# Reshaping a minibinder against a Penicillium thioesterase domain

The surface covered by the binder ran across helices, loops and the edge of a sheet, mixing oily side chains with charged groups and exposed backbone. It belonged to a thioesterase domain-containing protein from Penicillium, and the binder was a three-helix protein of 63 residues.

Target: MMNSLLQGYRPTFKPHPLGREAESLLLLSPAQQMCYYNGKLFGGYIALLMDRIIADCCKPAVTAYLNTSYLQSVPPTAPILLRAWPDRVEGRKIFLKGSLQIPGKASQDWIEAVKTEALFIGPKDPE

Starting binder: MSEEEEAGILLREFSKLYMIVREKAGPNSKATNMFYKVWRESETLEEFKKNMKKLKKEVKKYL

Co-folded model of the target and the binder:
């Protein structure tokens, strides 16, 4: 079910001084086409993708807030490069950054269509 | 209707509500954060439907 909304999502990781960085290249299937108006991917779905890549960067920590900036529209047919990395750690508070990038129109590199600043909270003691 | 089609319809509704609530309550608000919880905790379509109904009631004042 929820897997049908994340088809093709396959995060990879590399070490980071504060934990790990996460990255996933994603091509949305026709069943995932979430275009609502004028060829734009839904903003709420973008927020869910950002939550997921950031969570994978720091699980089992949970979202306290996600502050997403929608810089450019995202075509549902474009390859989407999701990235997340930790910015700062203060005890159980993990501050993270996220990025959604799409190919530039000409022969340009990836461009940032969405950026996110997030706070995630690590697990409490089991007691 | 297939589960994929139904999930897409629910996601469309979810996204509309999210953008409205985020705009009115702010991205850091308790109301906006309930959306991430619903997304993360819903593992099946039936759970997503149930949690969506609860969520709509909780955020009704922003609609």
């Amino acid at each position: 079910m929820m897997n049908s909304l994340l088809q093709g999502y396959r995060p990879t990781f590399k070490p980071h001084p504060l934990g790990r960085e996460a990255e996933s290249l994603l091509l949305l299937s026709p069943a995932q086409q979430m275009c609502y108006y004028n060829g734009k991917l839904f903003g709420g779905y973008i927020a869910l993708l950002m939550d997921r890549i950031i969570a994978d960067c720091c699980k089992p920590a949970v979202t306290a807030y996600l502050n997403t900036s929608y810089l450019q529209s995202v075509p549902p047919t474009a390859p989407i490069l999701l990235r997340a990395w930790p910015d700062r750690v203060e005890g159980r508070k993990i501050f993270l950054k996220g990025s959604l990038q799409i190919p530039g129109k000409a022969s340009q590199d990836w461009i940032e269509a969405v950026k996110t600043e997030a706070l995630f909270i690590g697990p409490k003691d089991p007691e | 209707m297939s589960e994929e089609e139904e999930a897409g319809i629910l996601l469309r509704e979810f996204s509309k509500l999210y953008m409205i609530v985020r705009e009115k309550a702010g991205p850091n608000s308790k109301a906006t954060n309930m959306f991430y919880k619903v997304w993360r905790e819903s593992e099946t379509l039936e759970e997503f439907k149930k949690n969506m109904k609860k969520l709509k009631k909780e955020v009704k004042k922003y609609l």

Every structure and outcome here was a computer prediction of binding, not a measurement. Each round mutated the best binder so far, the baseline, and was compared with it.

## 1. Arg12Phe, Arg40Asp, Glu58Lys

This trio was computed to be unfavorable. Arg12 had rested on the target's Phe42, Arg40 had touched its Val62 and hydrogen-bonded to its Thr63, and Glu58 had no regular partner. The variant found no reliable placement, and the mutations could not be judged separately.

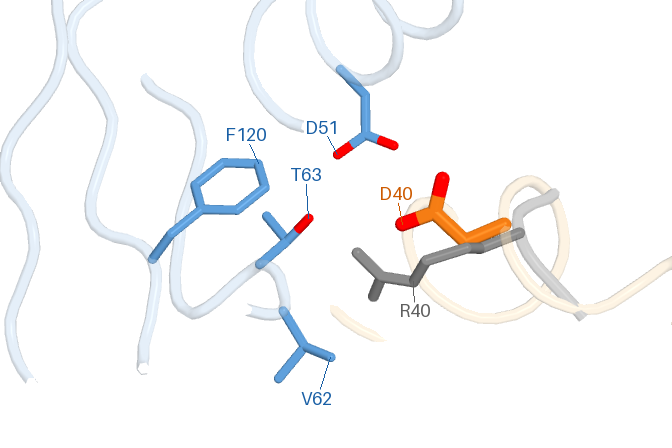
Arg40Asp, overlaid on the earlier pose near target Asp51, Val62 and Thr63, with the old side chain gray, the new one orange and target residues blue. Each close-up shows one of several predicted models, with close polar atoms joined by dashes; some don't hold up in repeat predictions, and the text doesn't count them.

## 2. Arg12Phe, Met19His, Tyr36His, Ser42Asp

Together these were computed to be favorable, and all four entered the baseline. On helix 1, Phe12 reached target Cys35 as well as Phe42, a plausible hydrophobic fit, while His19 left target Gly43 and Tyr70 for Phe42. On helix 2, His36 kept target Thr63 and exchanged Leu66 for Asp51. Asp42 only grazed the target's N-terminus. Elsewhere, binder Lys16 joined the group around Phe42, and binder Arg22 lost its hydrogen bond to the target's Thr68 backbone. No single mutation could claim the gain.

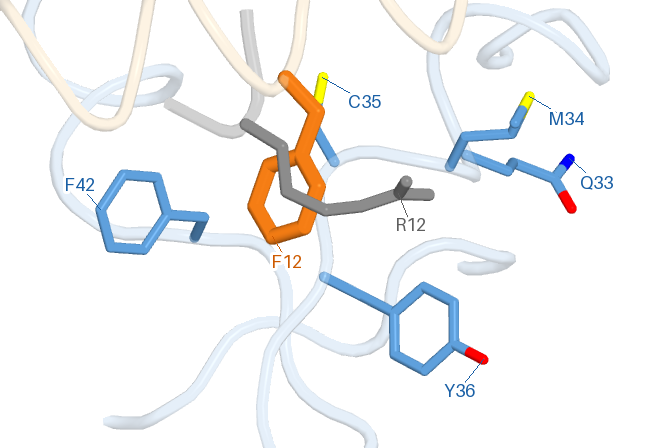
Arg12Phe beside target Cys35 and Phe42.

## 3. Arg40Asp

Alone, Arg40Asp was computed to be strongly unfavorable. In this baseline, Arg40 on helix 2 formed a salt bridge with target Asp51, touched Ala55 and hydrogen-bonded to Thr63. Aspartate probably both fell short and repelled Asp51, and no dependable complex emerged.

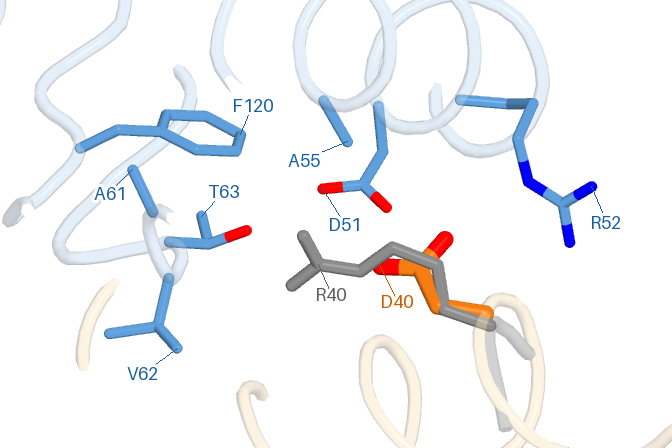
Arg40Asp on the earlier pose, near target Asp51, Ala55 and Thr63.

## 4. Tyr18Ser

The computed effect of Tyr18Ser was highly unfavorable. The ring had extended from helix 1 over target Gly44, Ala47 and Leu48. Serine likely left that nonpolar patch uncovered, and the binder's placement became uncertain.

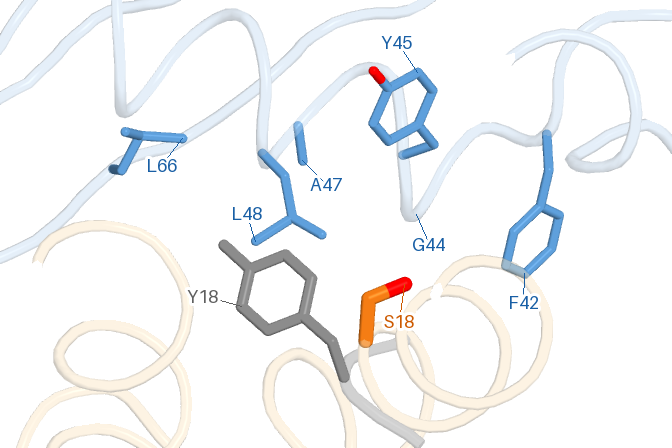
Tyr18Ser on the earlier pose, facing target Gly44, Ala47 and Leu48.

## 5. Pro27Ala, Arg40Asp, Asp42Ser

These three were computed to be very unfavorable, leaving no credible pose. Binder loop residues Pro27 and Asp42 had merely skimmed the target. Arg40Asp, already costly alone, could account for the result.

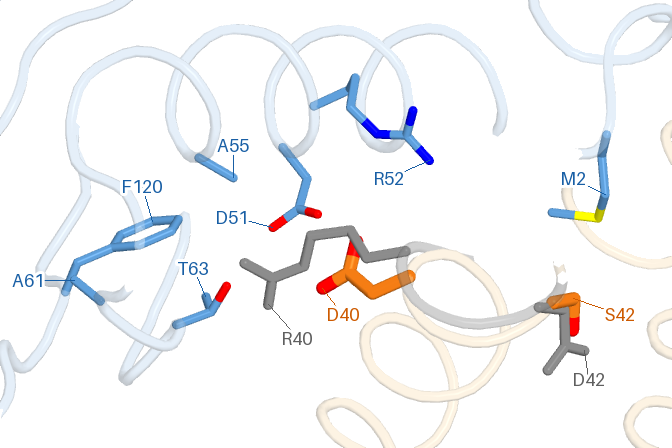
Arg40Asp and Asp42Ser on the earlier pose, with target Asp51, Thr63 and Met2.

## 6. Leu11Gln, Phe14Leu, Ser15Gly

A sharply unfavorable result was computed for this helix 1 set. Leu11 had nestled among target Leu5, Gln32, Cys35 and Tyr45, Phe14 against its Leu48, and Ser15 against its Phe42 and Tyr45. Added polarity, lost bulk or a looser helix could each explain why the variant never settled.

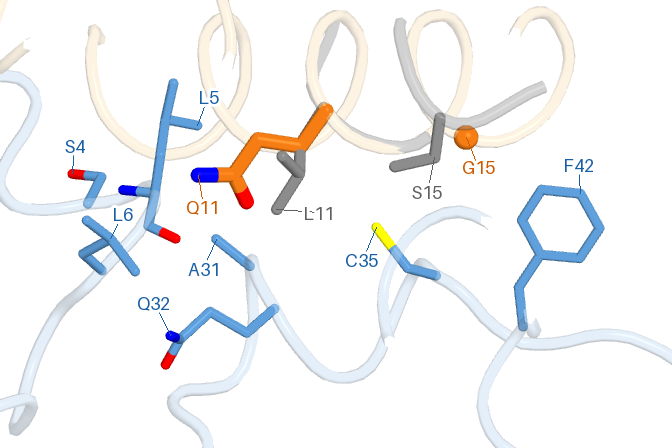
Leu11Gln and Ser15Gly on the earlier pose, near target Leu5, Cys35 and Phe42.

## 7. Phe12Met

Phe12Met was computed to be about neutral, so Phe12 stayed. Methionine met the same target residues, Cys35 and Phe42, suggesting that a flexible hydrophobic chain could stand in for the ring.

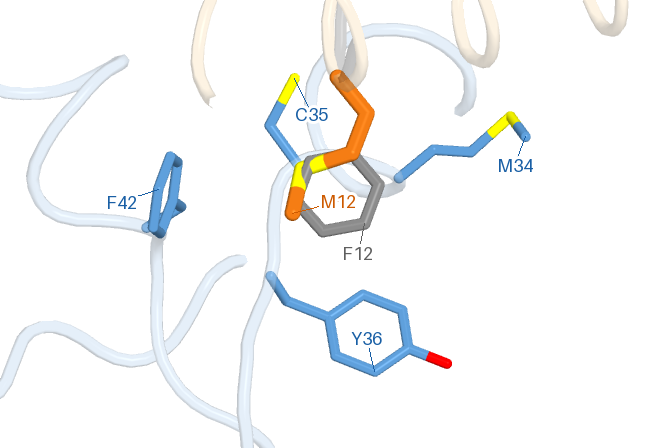
Phe12Met beside target Cys35 and Phe42.

## 8. Phe12Val, His19Ile, Asn28Val, Trp39Tyr

This combination was computed to be heavily unfavorable, with no trustworthy pose. Phe12 and His19 had flanked target Phe42, and Asn28 had touched its Tyr65. Trp39 had spanned target Leu5, Leu6, Tyr45 and Leu48, with hydrogen bonds to the Leu48 backbone and, through its own backbone, to Arg52. Tyrosine might not have filled that site, though this change was never isolated.

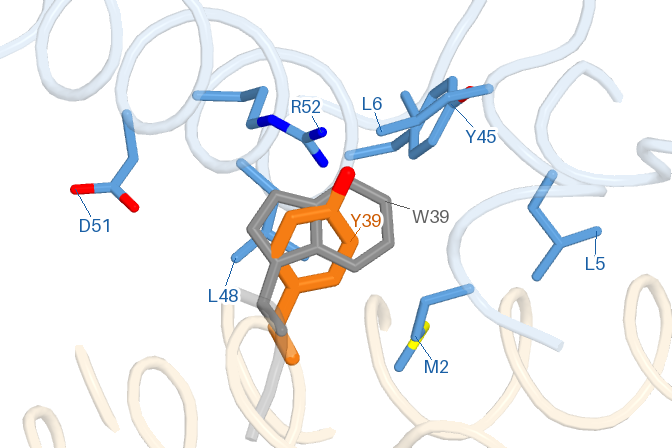
Trp39Tyr among target Leu6, Tyr45, Leu48 and Arg52.

## 9. Glu4Asn, Tyr18Met, Phe48Leu

The outcome computed here was strongly unfavorable. Glu4 had touched target Pro30, and Phe48, on helix 3, its Met2 and Leu5. Removing the Tyr18 ring again coincided with an unresolved pose, but the other mutations may have contributed.

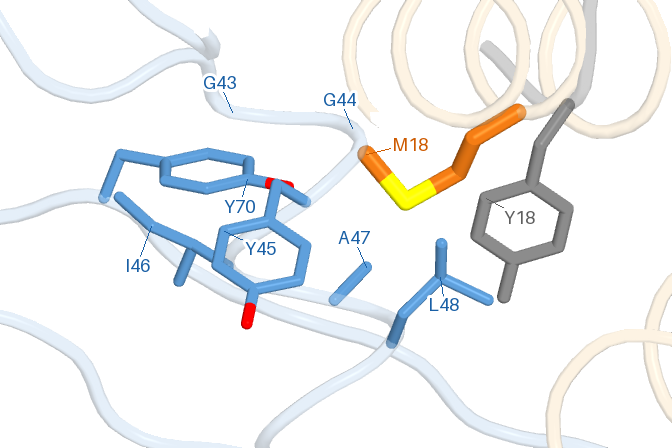
Tyr18Met on the earlier pose, over target Gly44, Ala47 and Leu48.

## 10. Ala7Gly

Ala7Gly was computed to be unfavorable. Ala7 had only brushed target Ser4 and Leu5, which hardly explained why the placement became unreliable. Glycine's flexibility may have weakened helix 1.

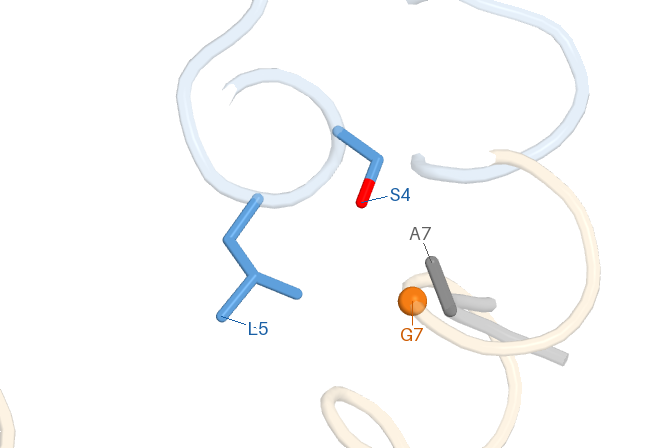
Ala7Gly near target Ser4 and Leu5.

## 11. Phe12Leu, Asn33His, Arg40Tyr

As a group, these were computed to be very unfavorable and gave no convincing complex. Phe12 had covered target Cys35 and Phe42, while Asn33 had grazed its Thr63 and Ala64. Uncharged tyrosine could not replace the salt bridge to target Asp51, a plausible but unisolated cause.

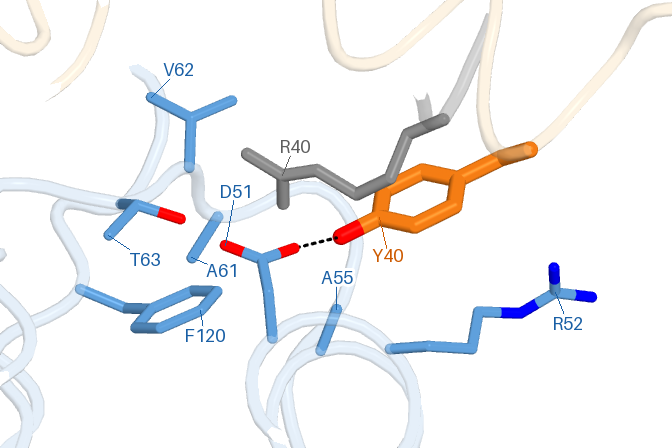
Arg40Tyr near target Asp51, Ala55 and Thr63.

## 12. Gly8Leu, Leu11Tyr, Asn28Phe, Phe48Met

The four were computed to be deeply unfavorable, with no settled placement. Gly8 had lain close to target Ala31, Met34 and Cys35, beside the pocket holding binder Leu11, so enlarging both may have caused crowding. Asn28's contact with target Tyr65 and Phe48's with its Met2 and Leu5 were also at stake.

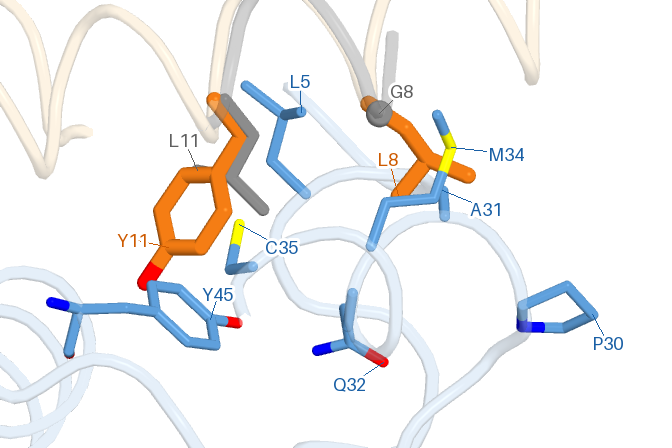
Leu11Tyr and Gly8Leu on the earlier pose, near target Leu5, Ala31, Cys35 and Tyr45.

## 13. Glu4Leu

By itself, Glu4Leu was computed to be strongly unfavorable, and the pose became doubtful. Glu4's contact with target Pro30 did not explain so large an effect. An acidic group may have suited the start of helix 1, or the target's nearby backbone, better than an oily one.

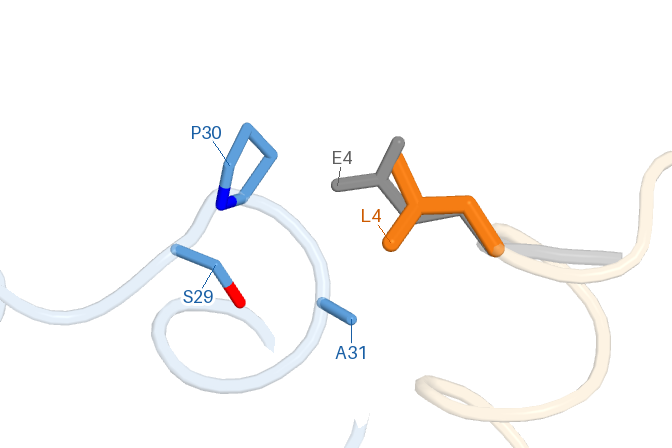
Glu4Leu beside target Ser29, Pro30 and Ala31.

## 14. Phe12Tyr, Asp42Ser, Glu43Asp

These modest chemical changes were computed to be highly unfavorable. Binder Asp42 and Glu43 had scarcely reached target Met1 and Met2, while tyrosine added a hydroxyl to the ring that had faced target Cys35 and Phe42. The contacts did not reveal why no reliable pose remained.

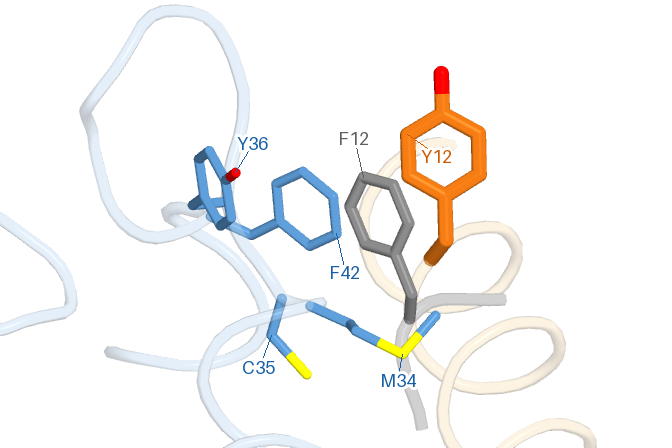
Phe12Tyr beside target Cys35 and Phe42.

## 15. Asn28Ser, Asn33Ser, Trp39Tyr, Glu43Gly

Computed as very unfavorable, this set also lacked a dependable placement. Asn28 had touched target Tyr65, and Asn33 and Glu43 were peripheral. Trp39's broad contact around target Leu48 made its replacement the natural suspect, again without a separate test.

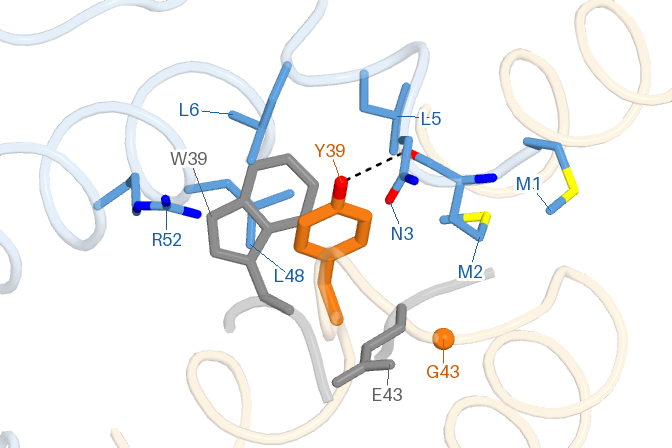
Trp39Tyr and Glu43Gly, with target Met2, Leu6, Leu48 and Arg52.

## 16. Ser15Ala, Leu17Met, Pro27Ala

This trio was computed to be favorable and joined the baseline. Ala15 kept serine's partners, target Phe42 and Tyr45, and its methyl group may have suited both those rings and the binder's helix. Position 17 still had no regular target contact. Ala27 grazed target Ala64 instead of Tyr65 through Asn67, and binder Asn28 shifted from Tyr65 to Ala64. The credit could not be divided.

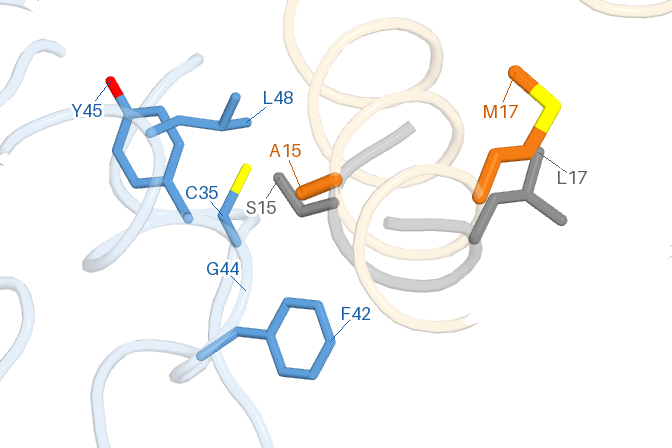
Ser15Ala and Leu17Met, with target Phe42, Tyr45 and Leu48.

## 17. Arg22Leu

Arg22Leu was computed to be strongly favorable and was carried forward. Arginine had hydrogen-bonded to the target's Leu66 backbone, whereas leucine just brushed its Ala47. Meanwhile, binder His19 gained contact with target Gly44, and binder His36 a hydrogen bond to target Asp51. Removing a long, charged chain may have let the neighboring residues seat better.

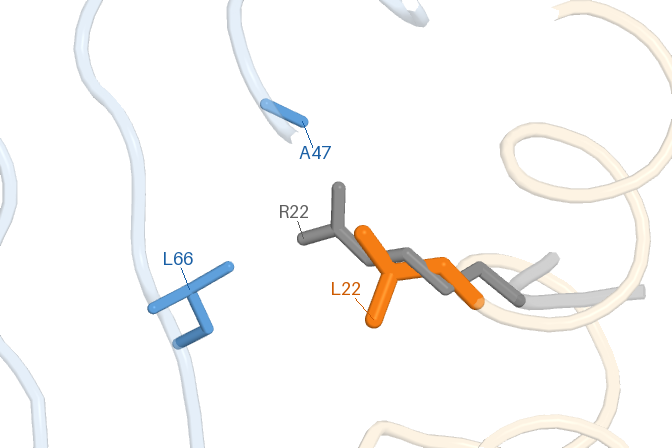
Arg22Leu near target Ala47 and Leu66.

## 18. Arg40Asp

On the updated baseline, Arg40Asp was again computed to be strongly unfavorable. Arg40 now also hydrogen-bonded to the target's Ala61 backbone, alongside its links to Asp51 and Thr63. Aspartate presumably could not sustain that network, and no credible pose survived.

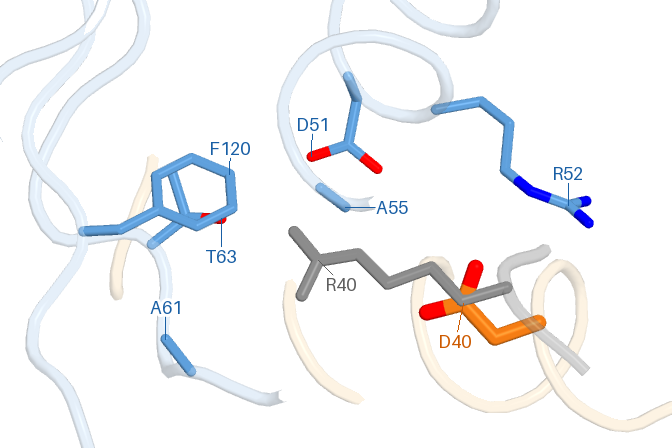
Arg40Asp on the earlier pose, near target Asp51, Ala61 and Thr63.

## 19. His36Ser

The computed effect of His36Ser was unfavorable. Histidine had hydrogen-bonded to target Asp51 and leaned against both it and Thr63. Serine retained only a glancing contact with Asp51, probably because it was too short.

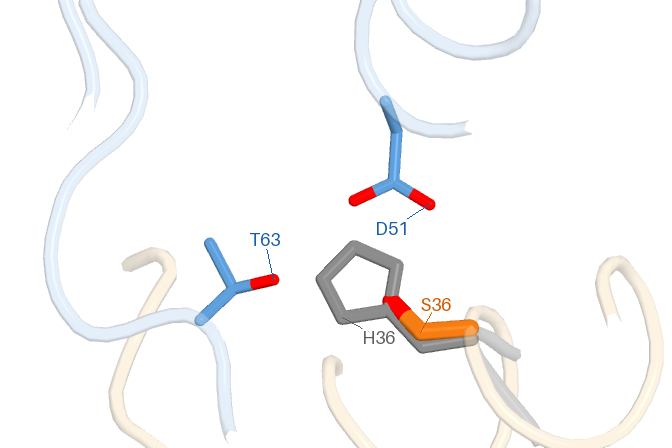
His36Ser near target Asp51 and Thr63.

## What the predictions favored

The best design came from round 17 and carried Arg12Phe, Ser15Ala, Leu17Met, Met19His, Arg22Leu, Pro27Ala, Tyr36His and Ser42Asp. Its interface was confidently modelled, and its predicted binding was far more favorable than the starting binder's.

Final binder: MSEEEEAGILLFEFAKMYHIVLEKAGANSKATNMFHKVWREDETLEEFKKNMKKLKKEVKKYL

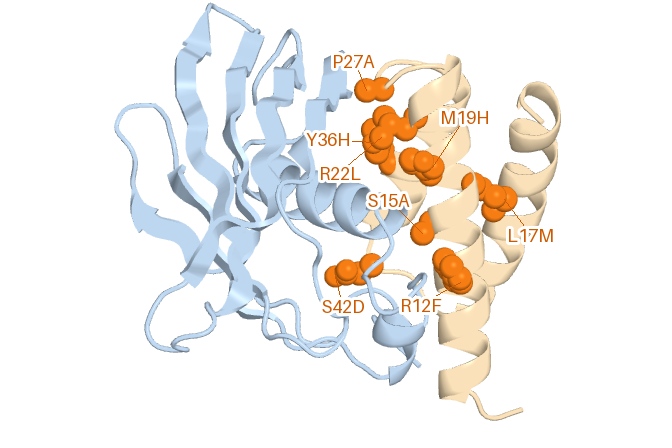
The final complex, with the target pale blue, the binder pale orange and side chains that differ from the start as orange spheres.

Around target Asp51 and Thr63, the predictions favored long, hydrogen-bond-donating side chains: positively charged arginine at binder position 40 and histidine at 36. Over target Ala47 and Leu48, they favored tyrosine at 18, with leucine rather than arginine nearby at 22. Against target Cys35 and Phe42, phenylalanine and methionine served about equally at 12.

Binder Leu11, Phe14, Ala15 and Trp39 supplied nonpolar cover around target Tyr45 and Leu48, and His19 flanked its Phe42, though all were changed only in combinations. The clearest things to avoid were aspartate at binder position 40, serine at 18 or 36, glycine at 7 and leucine in place of Glu4.